Designing a minibinder against TnpV

A tyrosine sits near the end of the target chain, offering its aromatic ring beside a run of glutamates. Hydrophobic side chains and a pair of arginines fill out this helical site on the TnpV protein from Lachnospiraceae.

The target, possibly one domain of the protein: MDYLKQHRRVTYLNLLTSGRLNSYPADIDRQAQERLERLIEGMKQAQGITERLKAENALEWVGRMNNIRACAREIVNEEIVYMD

The starting minibinder, 93 residues long: SPPNLTPEERAALEALLRARRRLIRKIARPLIRFFRANNGGRVDFPAIEAIIMDVIDRLIERKLGDQSEEIREYARRRLRRYLRRLLREERSQ

Folding the sequences together gives this model.
């Protein structure tokens, strides 16, 4: 346990000096964006949201997409909170 | 069948599973509300199960990625069973 903590401190400092620590938060943000997109696509398919709906009734399509995005953001936020 | 674990390892795994059960409940409620509001009042429970299982799979990779396939699959089966029970209870309400 103490050995792992010390190794994590050394690794942290090496990442900081190499610039890799800055990419680690970016990897988490990228994973969150990919997760959000996957959720949005799954919810679109479950609701039957199609390009035809977008073409025929753009206002309805926008409203449904906004609702989907809001729900997906709530889910991703809960996922992140419970990751730690 | 549960994997062979020390008592300490099993306690840690069970604590993780309890925390993930709480997460499942917190995600399922907004999804059910979303379908009721946006799907003519019908709730597509198979779609909800698929969405939540994708969350579970990513959580297992993140928290248990360094564990054996046996442990990861056991955790997955436990959480899927819980999710299916939860959705059955929500369907009957």
């Amino acid at each position: 346990m103490d050995y792992l903590k010390q190794h994590r401190r050394v690794t942290y400092l090496n990442l900081l000096t190499s610039g890799r620590l800055n990419s680690y938060p970016a990897d988490i943000d990228r994973q969150a964006q990919e997760r959000l997109e996957r959720l949005i696509e799954g919810m679109k398919q479950a609701q039957g949201i199609t390009e035809r709906l977008k073409a025929e009734n753009a206002l309805e399509w926008v409203g449904r997409m906004n609702n989907i995005r809001a729900c997906a953001r709530e889910i991703v936020n809960e996922e992140i909170v419970y990751m730690d | 069948s549960p994997p062979n674990l020390t008592p300490e390892e099993r306690a840690a795994l069970e604590a993780l599973l309890r925390a993930r059960r709480r997460l499942i409940r917190k995600i399922a409620r907004p999804l059910i509300r979303f379908f009721r509001a946006n799907n003519g009042g019908r709730v597509d429970f198979p779609a909800i199960e698929a969405i939540i299982m994708d969350v579970i799979d990513r959580l297992i990779e993140r928290k248990l990625g360094d564990q054996s396939e046996e442990i990861r699959e056991y955790a997955r089966r436990r959480l899927r069973r819980y999710l299916r029970r939860l959705l059955r209870e929500e369907r009957s309400q």

Nothing here is measured in a lab, and every structure and outcome comes from computation. Each candidate is compared with the parent sequence, meaning the best design so far, and every change is made in the binder.

Candidate 1. In helix 1, Leu31 rests against target Met43 and Ile75, and Arg33 forms a salt bridge with target Glu74. In helix 2, Ile51 grazes the target. If p.Leu31Trp, p.Arg33Lys and p.Ile51Val are introduced, binding is predicted to weaken. No reliable pose emerges. Tryptophan may crowd the hydrophobic patch, but its effect is not isolated.

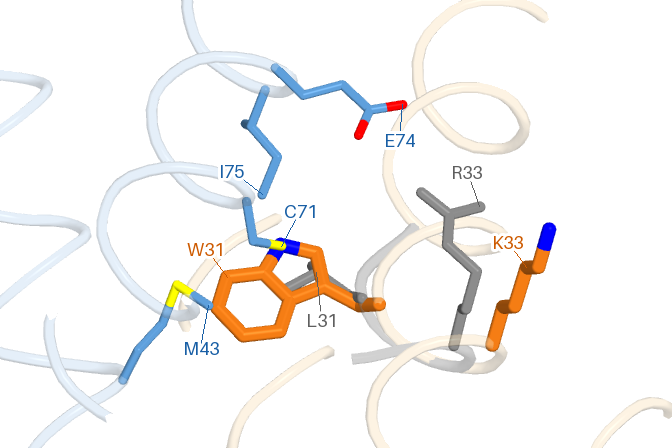
The changes p.Leu31Trp and p.Arg33Lys are overlaid on the parent pose near target Met43, Glu74 and Ile75, with old side chains gray, new ones orange and target residues blue. Dashes in these pictures mark polar contacts in a single prediction; only those that persist from model to model count as bonds in the text.

Candidate 2. Phe34 nestles among target Met43, Gln47, Asn67, Ile68 and Cys71, Asn38 hydrogen-bonds to target Gln47 and Asn67, and Arg58 lies against target Arg35 and Arg38. The predicted affinity with p.Phe34Tyr, p.Asn38Gln and p.Arg58Val trails that of the parent sequence. The placement is uncertain, though an added hydroxyl might fit poorly in Phe34's snug surroundings.

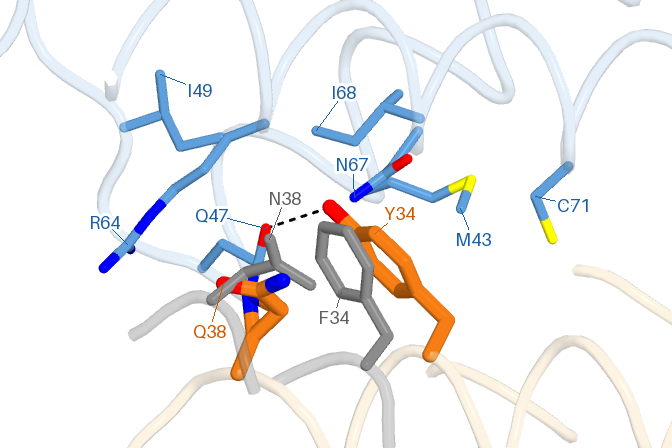
The changes p.Phe34Tyr and p.Asn38Gln appear with target Met43, Gln47, Asn67 and Cys71.

Candidate 3. On helix 2, Ala47 brushes target Ala46, while Asp54 forms salt bridges with target Arg35 and Arg38, which binder Arg58 also touches. With p.Ala47Met, p.Asp54Ser and p.Arg58Leu, the modelled binder appears to bind less tightly. There is no dependable pose, but losing the acid is one plausible cause.

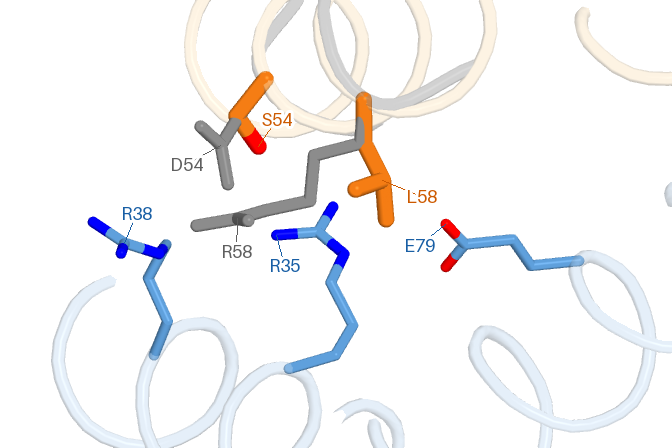
The changes p.Arg58Leu and p.Asp54Ser are overlaid on the parent pose near target Arg35, Arg38 and Glu79.

Candidate 4. The change p.Ala19His replaces a helix 1 alanine that just reaches target Tyr82. Checked in silico, it looks like an upgrade and is carried forward. The histidine makes no consistent target contact here, so the contacts leave the gain unexplained.

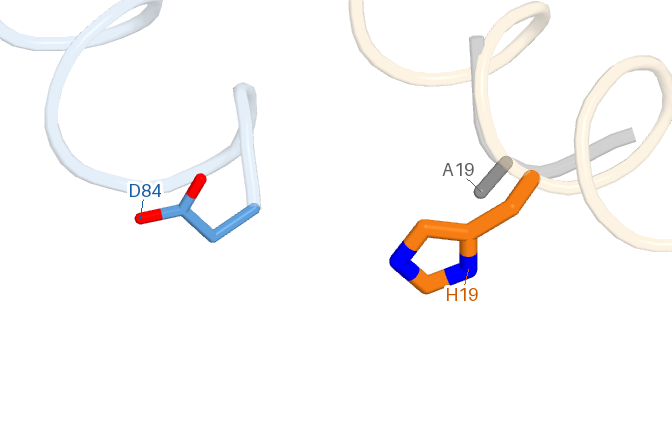
The change p.Ala19His appears with target Asp84.

Candidate 5. Arg20 hydrogen-bonds to the backbone of target Tyr82 and Met83, Arg58 leans on target Arg35, and Lys63 skims target Met83 and Asp84. If p.Arg20Ile, p.Arg58Tyr and p.Lys63Ile are introduced, predicted binding weakens sharply. The binder has no clear placement. Removing three positive charges may be costly near the target's acidic end.

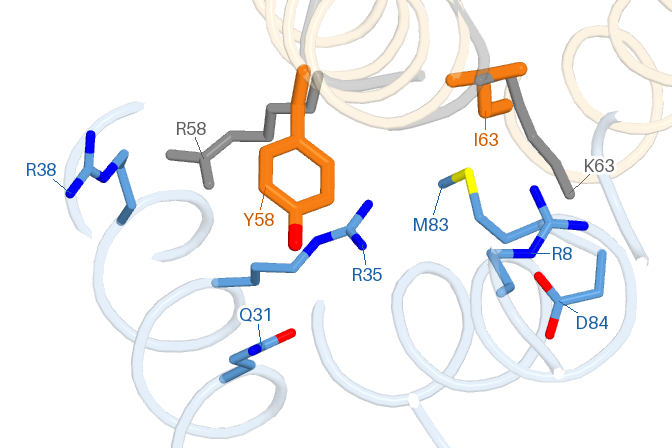
The changes p.Arg58Tyr and p.Lys63Ile are overlaid on the parent pose near target Arg35, Arg38, Met83 and Asp84.

Candidate 6. Ile27, on helix 1, sits against target Ile75. The computed affinity conferred by p.Ile27His falls far below that of the parent sequence. No trustworthy pose results, but a polar ring is probably a poor partner for that hydrophobic side chain.

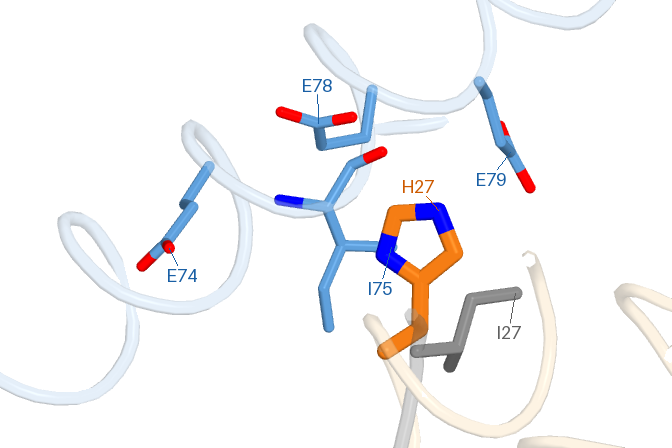
The change p.Ile27His appears with target Glu74, Ile75, Glu78 and Glu79.

Candidate 7. In the current parent's structure, Asp54 only grazes target Arg38. With p.Asp54Asn, the binder is expected to bind less tightly. The pose is unresolved, but asparagine keeps the size and drops the charge, suggesting that attraction to the target's arginines matters.

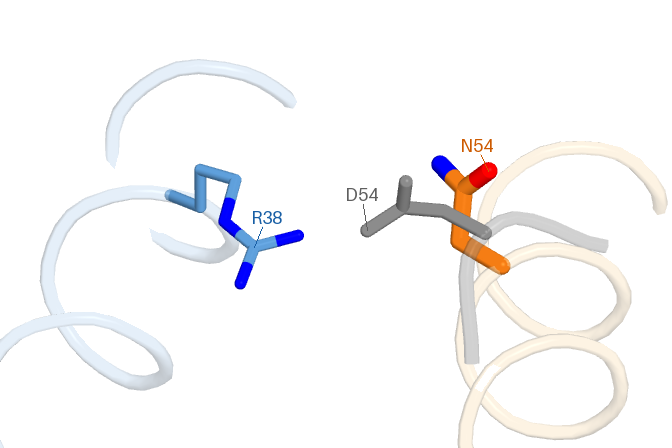
The change p.Asp54Asn appears with target Arg38.

Candidate 8. This one combines p.Glu9Leu, p.Val55Thr and p.Arg62Lys. Glu9 has no stable target contact, Val55 touches target Glu79, and Arg62 meets target Met83 and pairs with Asp84, close to the target's like-charged Arg35. In silico the set looks like an upgrade, and all three are kept. Thr55 hydrogen-bonds to target Arg35 and Glu79, Lys62 retains only the Met83 contact, and Leu9 stays uninvolved. Binder Lys63 gains a hydrogen bond to target Asp84's backbone. Threonine's hydroxyl plausibly suits its charged neighbors, though the credit cannot be divided.

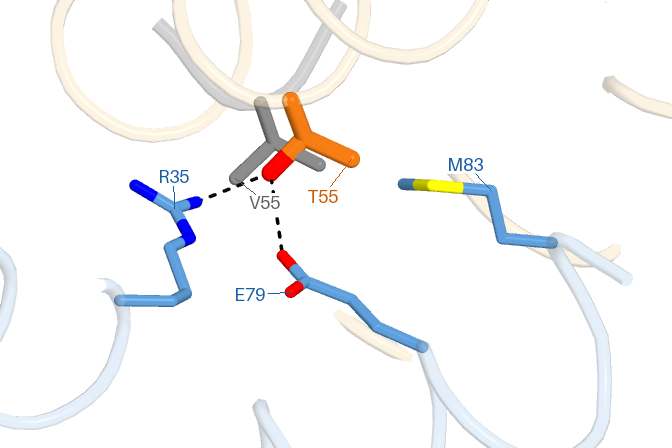
The change p.Val55Thr appears with target Arg35, Glu79 and Met83.

Candidate 9. Asp54 now forms a salt bridge with target Arg35 alone. If p.Asp54Glu is introduced, binding is predicted to improve, so it joins the parent sequence. Glu54 bridges to both target Arg35 and Arg38, and binder Ile51 settles against target Leu39. The extra methylene probably gives the same charge better reach.

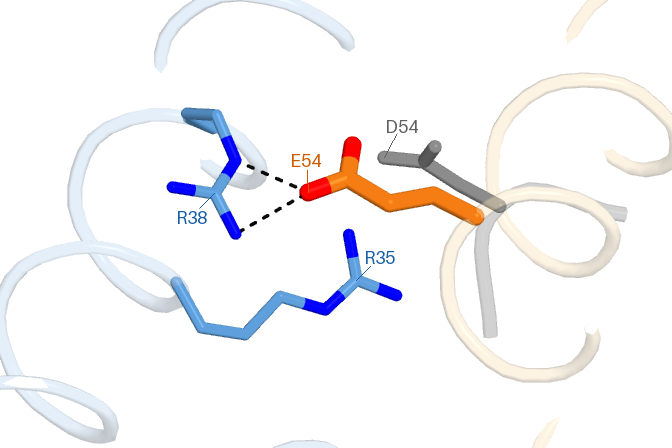
The change p.Asp54Glu appears with target Arg35 and Arg38.

Candidate 10. Leu23, on helix 1, lies against target Glu78 and Tyr82. The predicted affinity conferred by p.Leu23Tyr trails the parent's by a wide margin. Tyr23 keeps only Tyr82, binder Arg20 and Arg22 lose their contacts with that residue, and binder Lys26 stops packing against Glu78. The larger ring seems to disturb its neighbors.

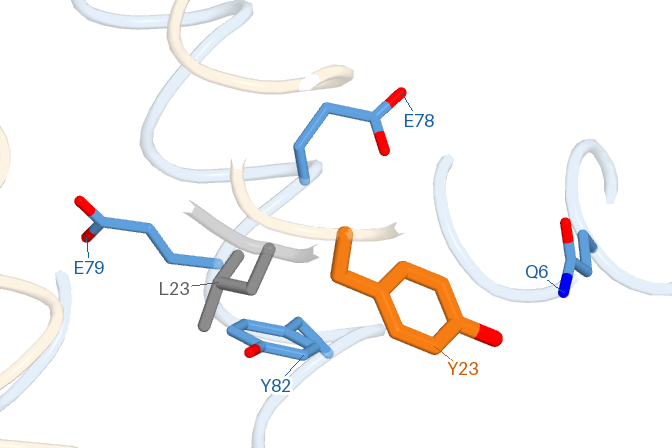
The change p.Leu23Tyr appears with target Glu78, Glu79 and Tyr82.

Candidate 11. The change p.Ile51Leu alters a residue that touches target Leu39 and hydrogen-bonds through its backbone to target Arg35. Checked computationally, it looks like a wash, and the parent sequence stands. Leu51 keeps both contacts and adds target Gly42, suggesting room for a different shape of equal size.

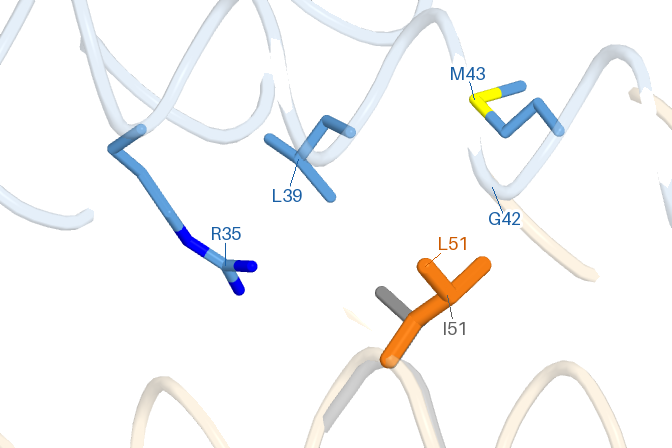
The change p.Ile51Leu appears with target Arg35, Leu39 and Gly42.

Candidate 12. Lys62, on helix 2, rests on target Met83. With p.Lys62Gln, the modelled binder appears to hold less tightly. Gln62 adds a hydrogen bond to Met83's backbone, but binder Arg20, Ile27 and Ile51 lose contacts with target Tyr82, Glu79 and Leu39, respectively. Those losses, or the missing positive charge, may outweigh the new bond.

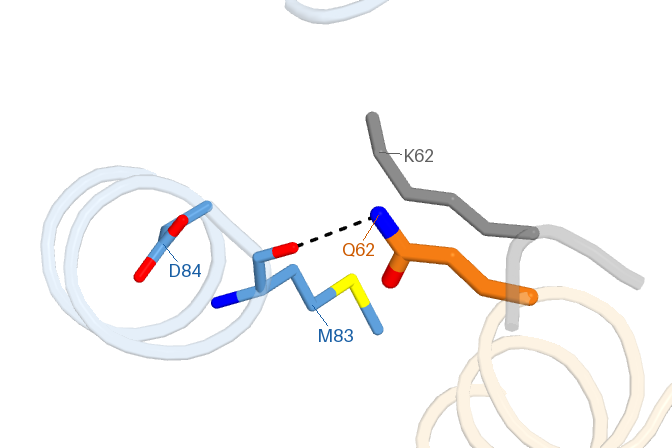
The change p.Lys62Gln appears with target Met83 and Asp84.

Candidate 13. Ile51 still contacts target Arg35 and Leu39. If p.Ile51Val is introduced alone, predicted binding weakens. Valine keeps the same contacts, so they do not explain the result. Since leucine is tolerated, valine may simply fill the space less well.

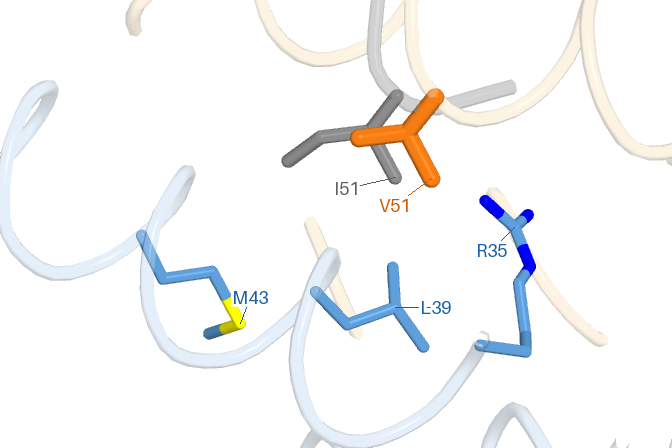
The change p.Ile51Val appears with target Arg35, Leu39 and Met43.

Candidate 14. Pro30 sits within helix 1, against target Glu74. The computed affinity conferred by p.Pro30Arg exceeds that of the parent sequence, and the change is kept. Arg30 lies along target Cys71 and Glu74 without forming a salt bridge. Among several gains and losses elsewhere, binder Lys26 trades packing for a salt bridge with target Glu78. Replacing proline may relax the helix, while arginine's length and charge may suit this acidic surface.

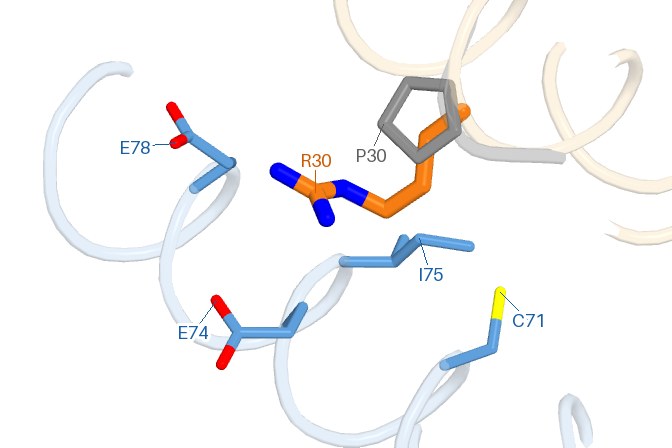
The change p.Pro30Arg appears with target Cys71, Glu74, Ile75 and Glu78.

Candidate 15. Leu23 touches target Glu78, Glu79 and Tyr82, and Phe35 covers target Ala46 and Gln47. Arg58 lies against target Arg35 and Met83 and forms a salt bridge with Glu79. With p.Leu23Lys, p.Phe35Gln and p.Arg58Met, the binder is predicted to bind less tightly. In a shifted pose, Lys23 keeps only target Glu78, Gln35 scarcely reaches target Ala46, and Met58 keeps only target Arg35. Lost packing and the lost salt bridge could both contribute.

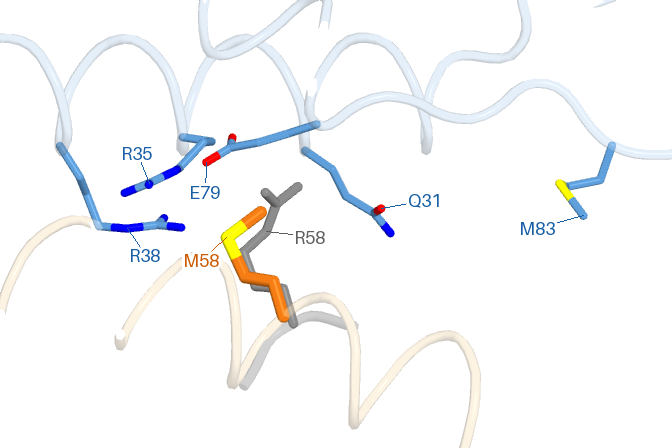
The change p.Arg58Met appears with target Arg35, Arg38, Glu79 and Met83.

Candidate 16. The change p.Lys63Asn shortens a helix 2 residue that touches target Met83 and hydrogen-bonds to its backbone. In silico it looks like a wash and is not adopted. Asn63 hardly meets Met83, but binder Arg20 regains a hydrogen bond to target Tyr82's backbone, perhaps compensating.

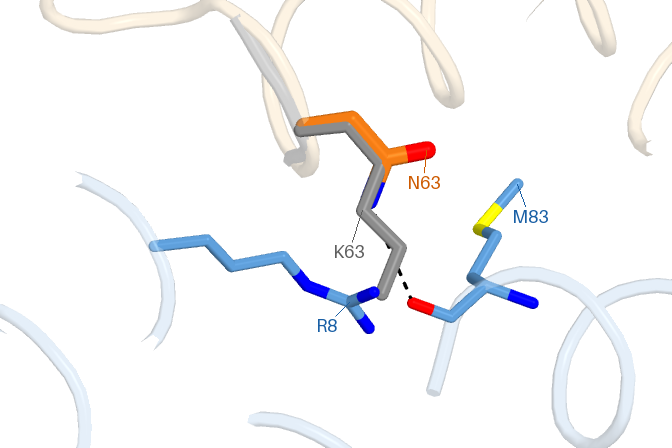
The change p.Lys63Asn appears near target Arg8 and Met83, with the parent overlaid on the new pose.

Candidate 17. Ala15, on helix 1, has no lasting target contact. If p.Ala15Glu is introduced, predicted binding stays about the same, and the parent sequence remains. Glu15 finds no partner either, which probably explains the indifference.

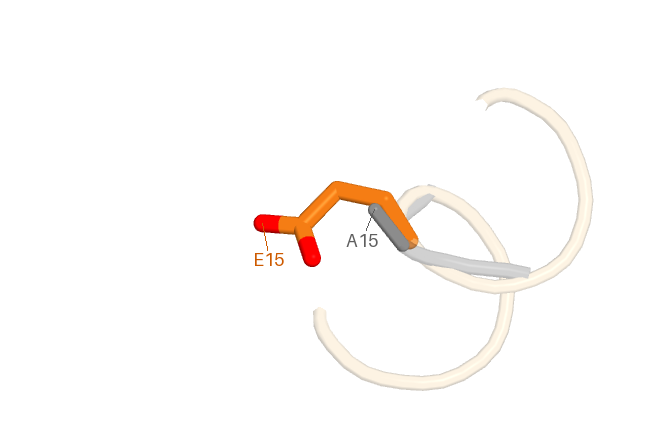
The change p.Ala15Glu appears with no target residue near enough to draw.

Candidate 18. Of two binder loop residues, Asp44 brushes target Ala46 and Asp66 has no regular contact, while Lys63 holds target Met83. The predicted affinity with p.Asp44Asn, p.Lys63Asn and p.Asp66Gly exceeds the parent's, and all three are carried forward. Asn44 hydrogen-bonds to Ala46's backbone, Asn63 largely releases Met83, and Gly66 stays uninvolved. Because p.Lys63Asn alone is neutral, the loop changes are the likelier cause, though neither is tested separately.

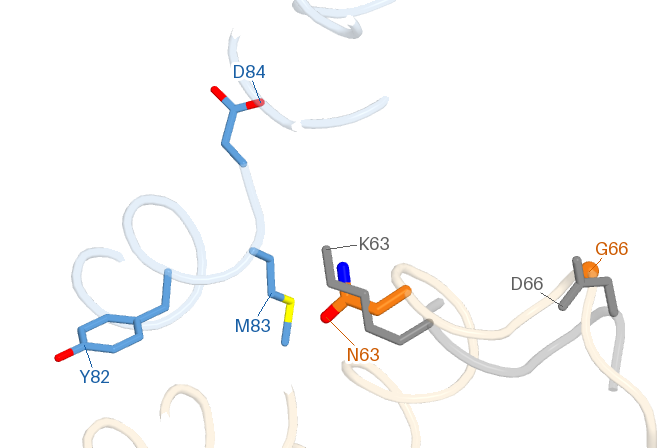
The changes p.Lys63Asn and p.Asp66Gly appear with target Tyr82, Met83 and Asp84.

Candidate 19. Leu23 contacts target Glu78, Glu79 and Tyr82, Arg58 pairs with target Glu79, and Leu59 rests on target Met83. With p.Leu23Trp, p.Arg58Lys and p.Leu59Ala, the modelled binder appears to bind far less tightly. The pose moves, Trp23 loses Glu78, and neither Lys58 nor Ala59 keeps a stable contact. Bulk at position 23 may again interfere, but the shortened helix 2 side chains could matter as much.

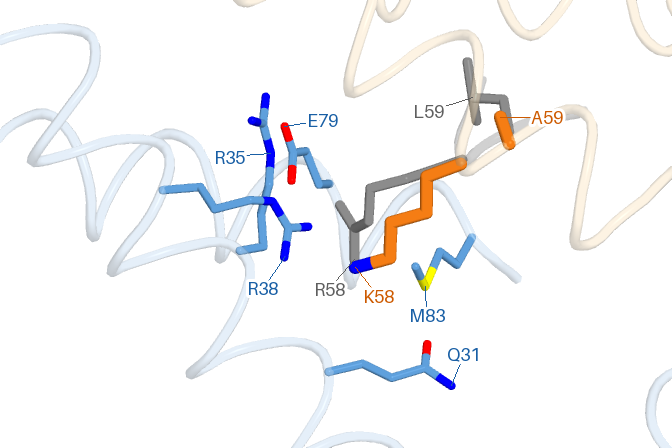
The changes p.Arg58Lys and p.Leu59Ala appear with target Arg35, Arg38, Glu79 and Met83.

The best design is candidate 18, which has a confidently modelled interface and is predicted to bind far better than the start. It carries p.Glu9Leu, p.Ala19His, p.Pro30Arg, p.Asp44Asn, p.Asp54Glu, p.Val55Thr, p.Arg62Lys, p.Lys63Asn and p.Asp66Gly.

Its sequence: SPPNLTPELRAALEALLRHRRRLIRKIARRLIRFFRANNGGRVNFPAIEAIIMETIDRLIEKNLGGQSEEIREYARRRLRRYLRRLLREERSQ

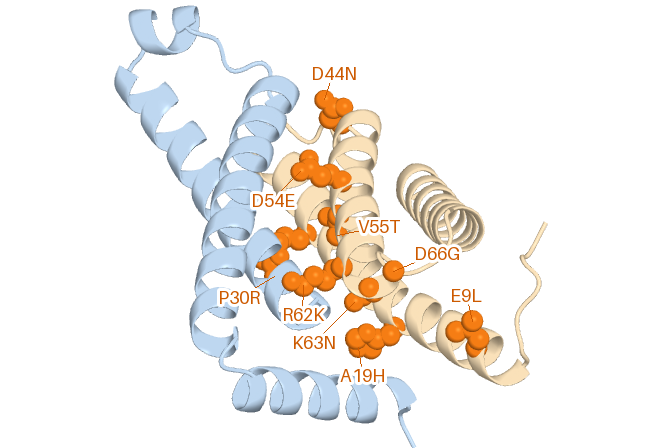
The final complex shows the target in pale blue and the binder in pale orange, with side chains that differ from the start as orange spheres.

On binder helix 1, the predictions favor a hydrophobic stripe: Leu23 against target Tyr82, Ile27 and Leu31 against target Ile75, and Phe34 and Phe35 around target Gln47. At its edge, Lys26 and Arg30 face target glutamates, and His19 reaches target Tyr82 in the final model. Binder Asn38 and the loop's Asn44 add hydrogen bonds.

On helix 2, they favor glutamate at 54 for the target's arginine pair, isoleucine or leucine at 51, and lysine over glutamine at 62. Thr55 and Arg58 engage target Glu79, and Leu59 covers target Met83, although these three positions are only tested alongside others. Binder positions 15 and 63 look tolerant. The predictions argue against a bulky aromatic at 23, histidine at 27, valine at 51 and a neutral residue at 54. They also suggest caution with Arg58: despite its like-charged neighbors on the target, every candidate that replaces it fares worse.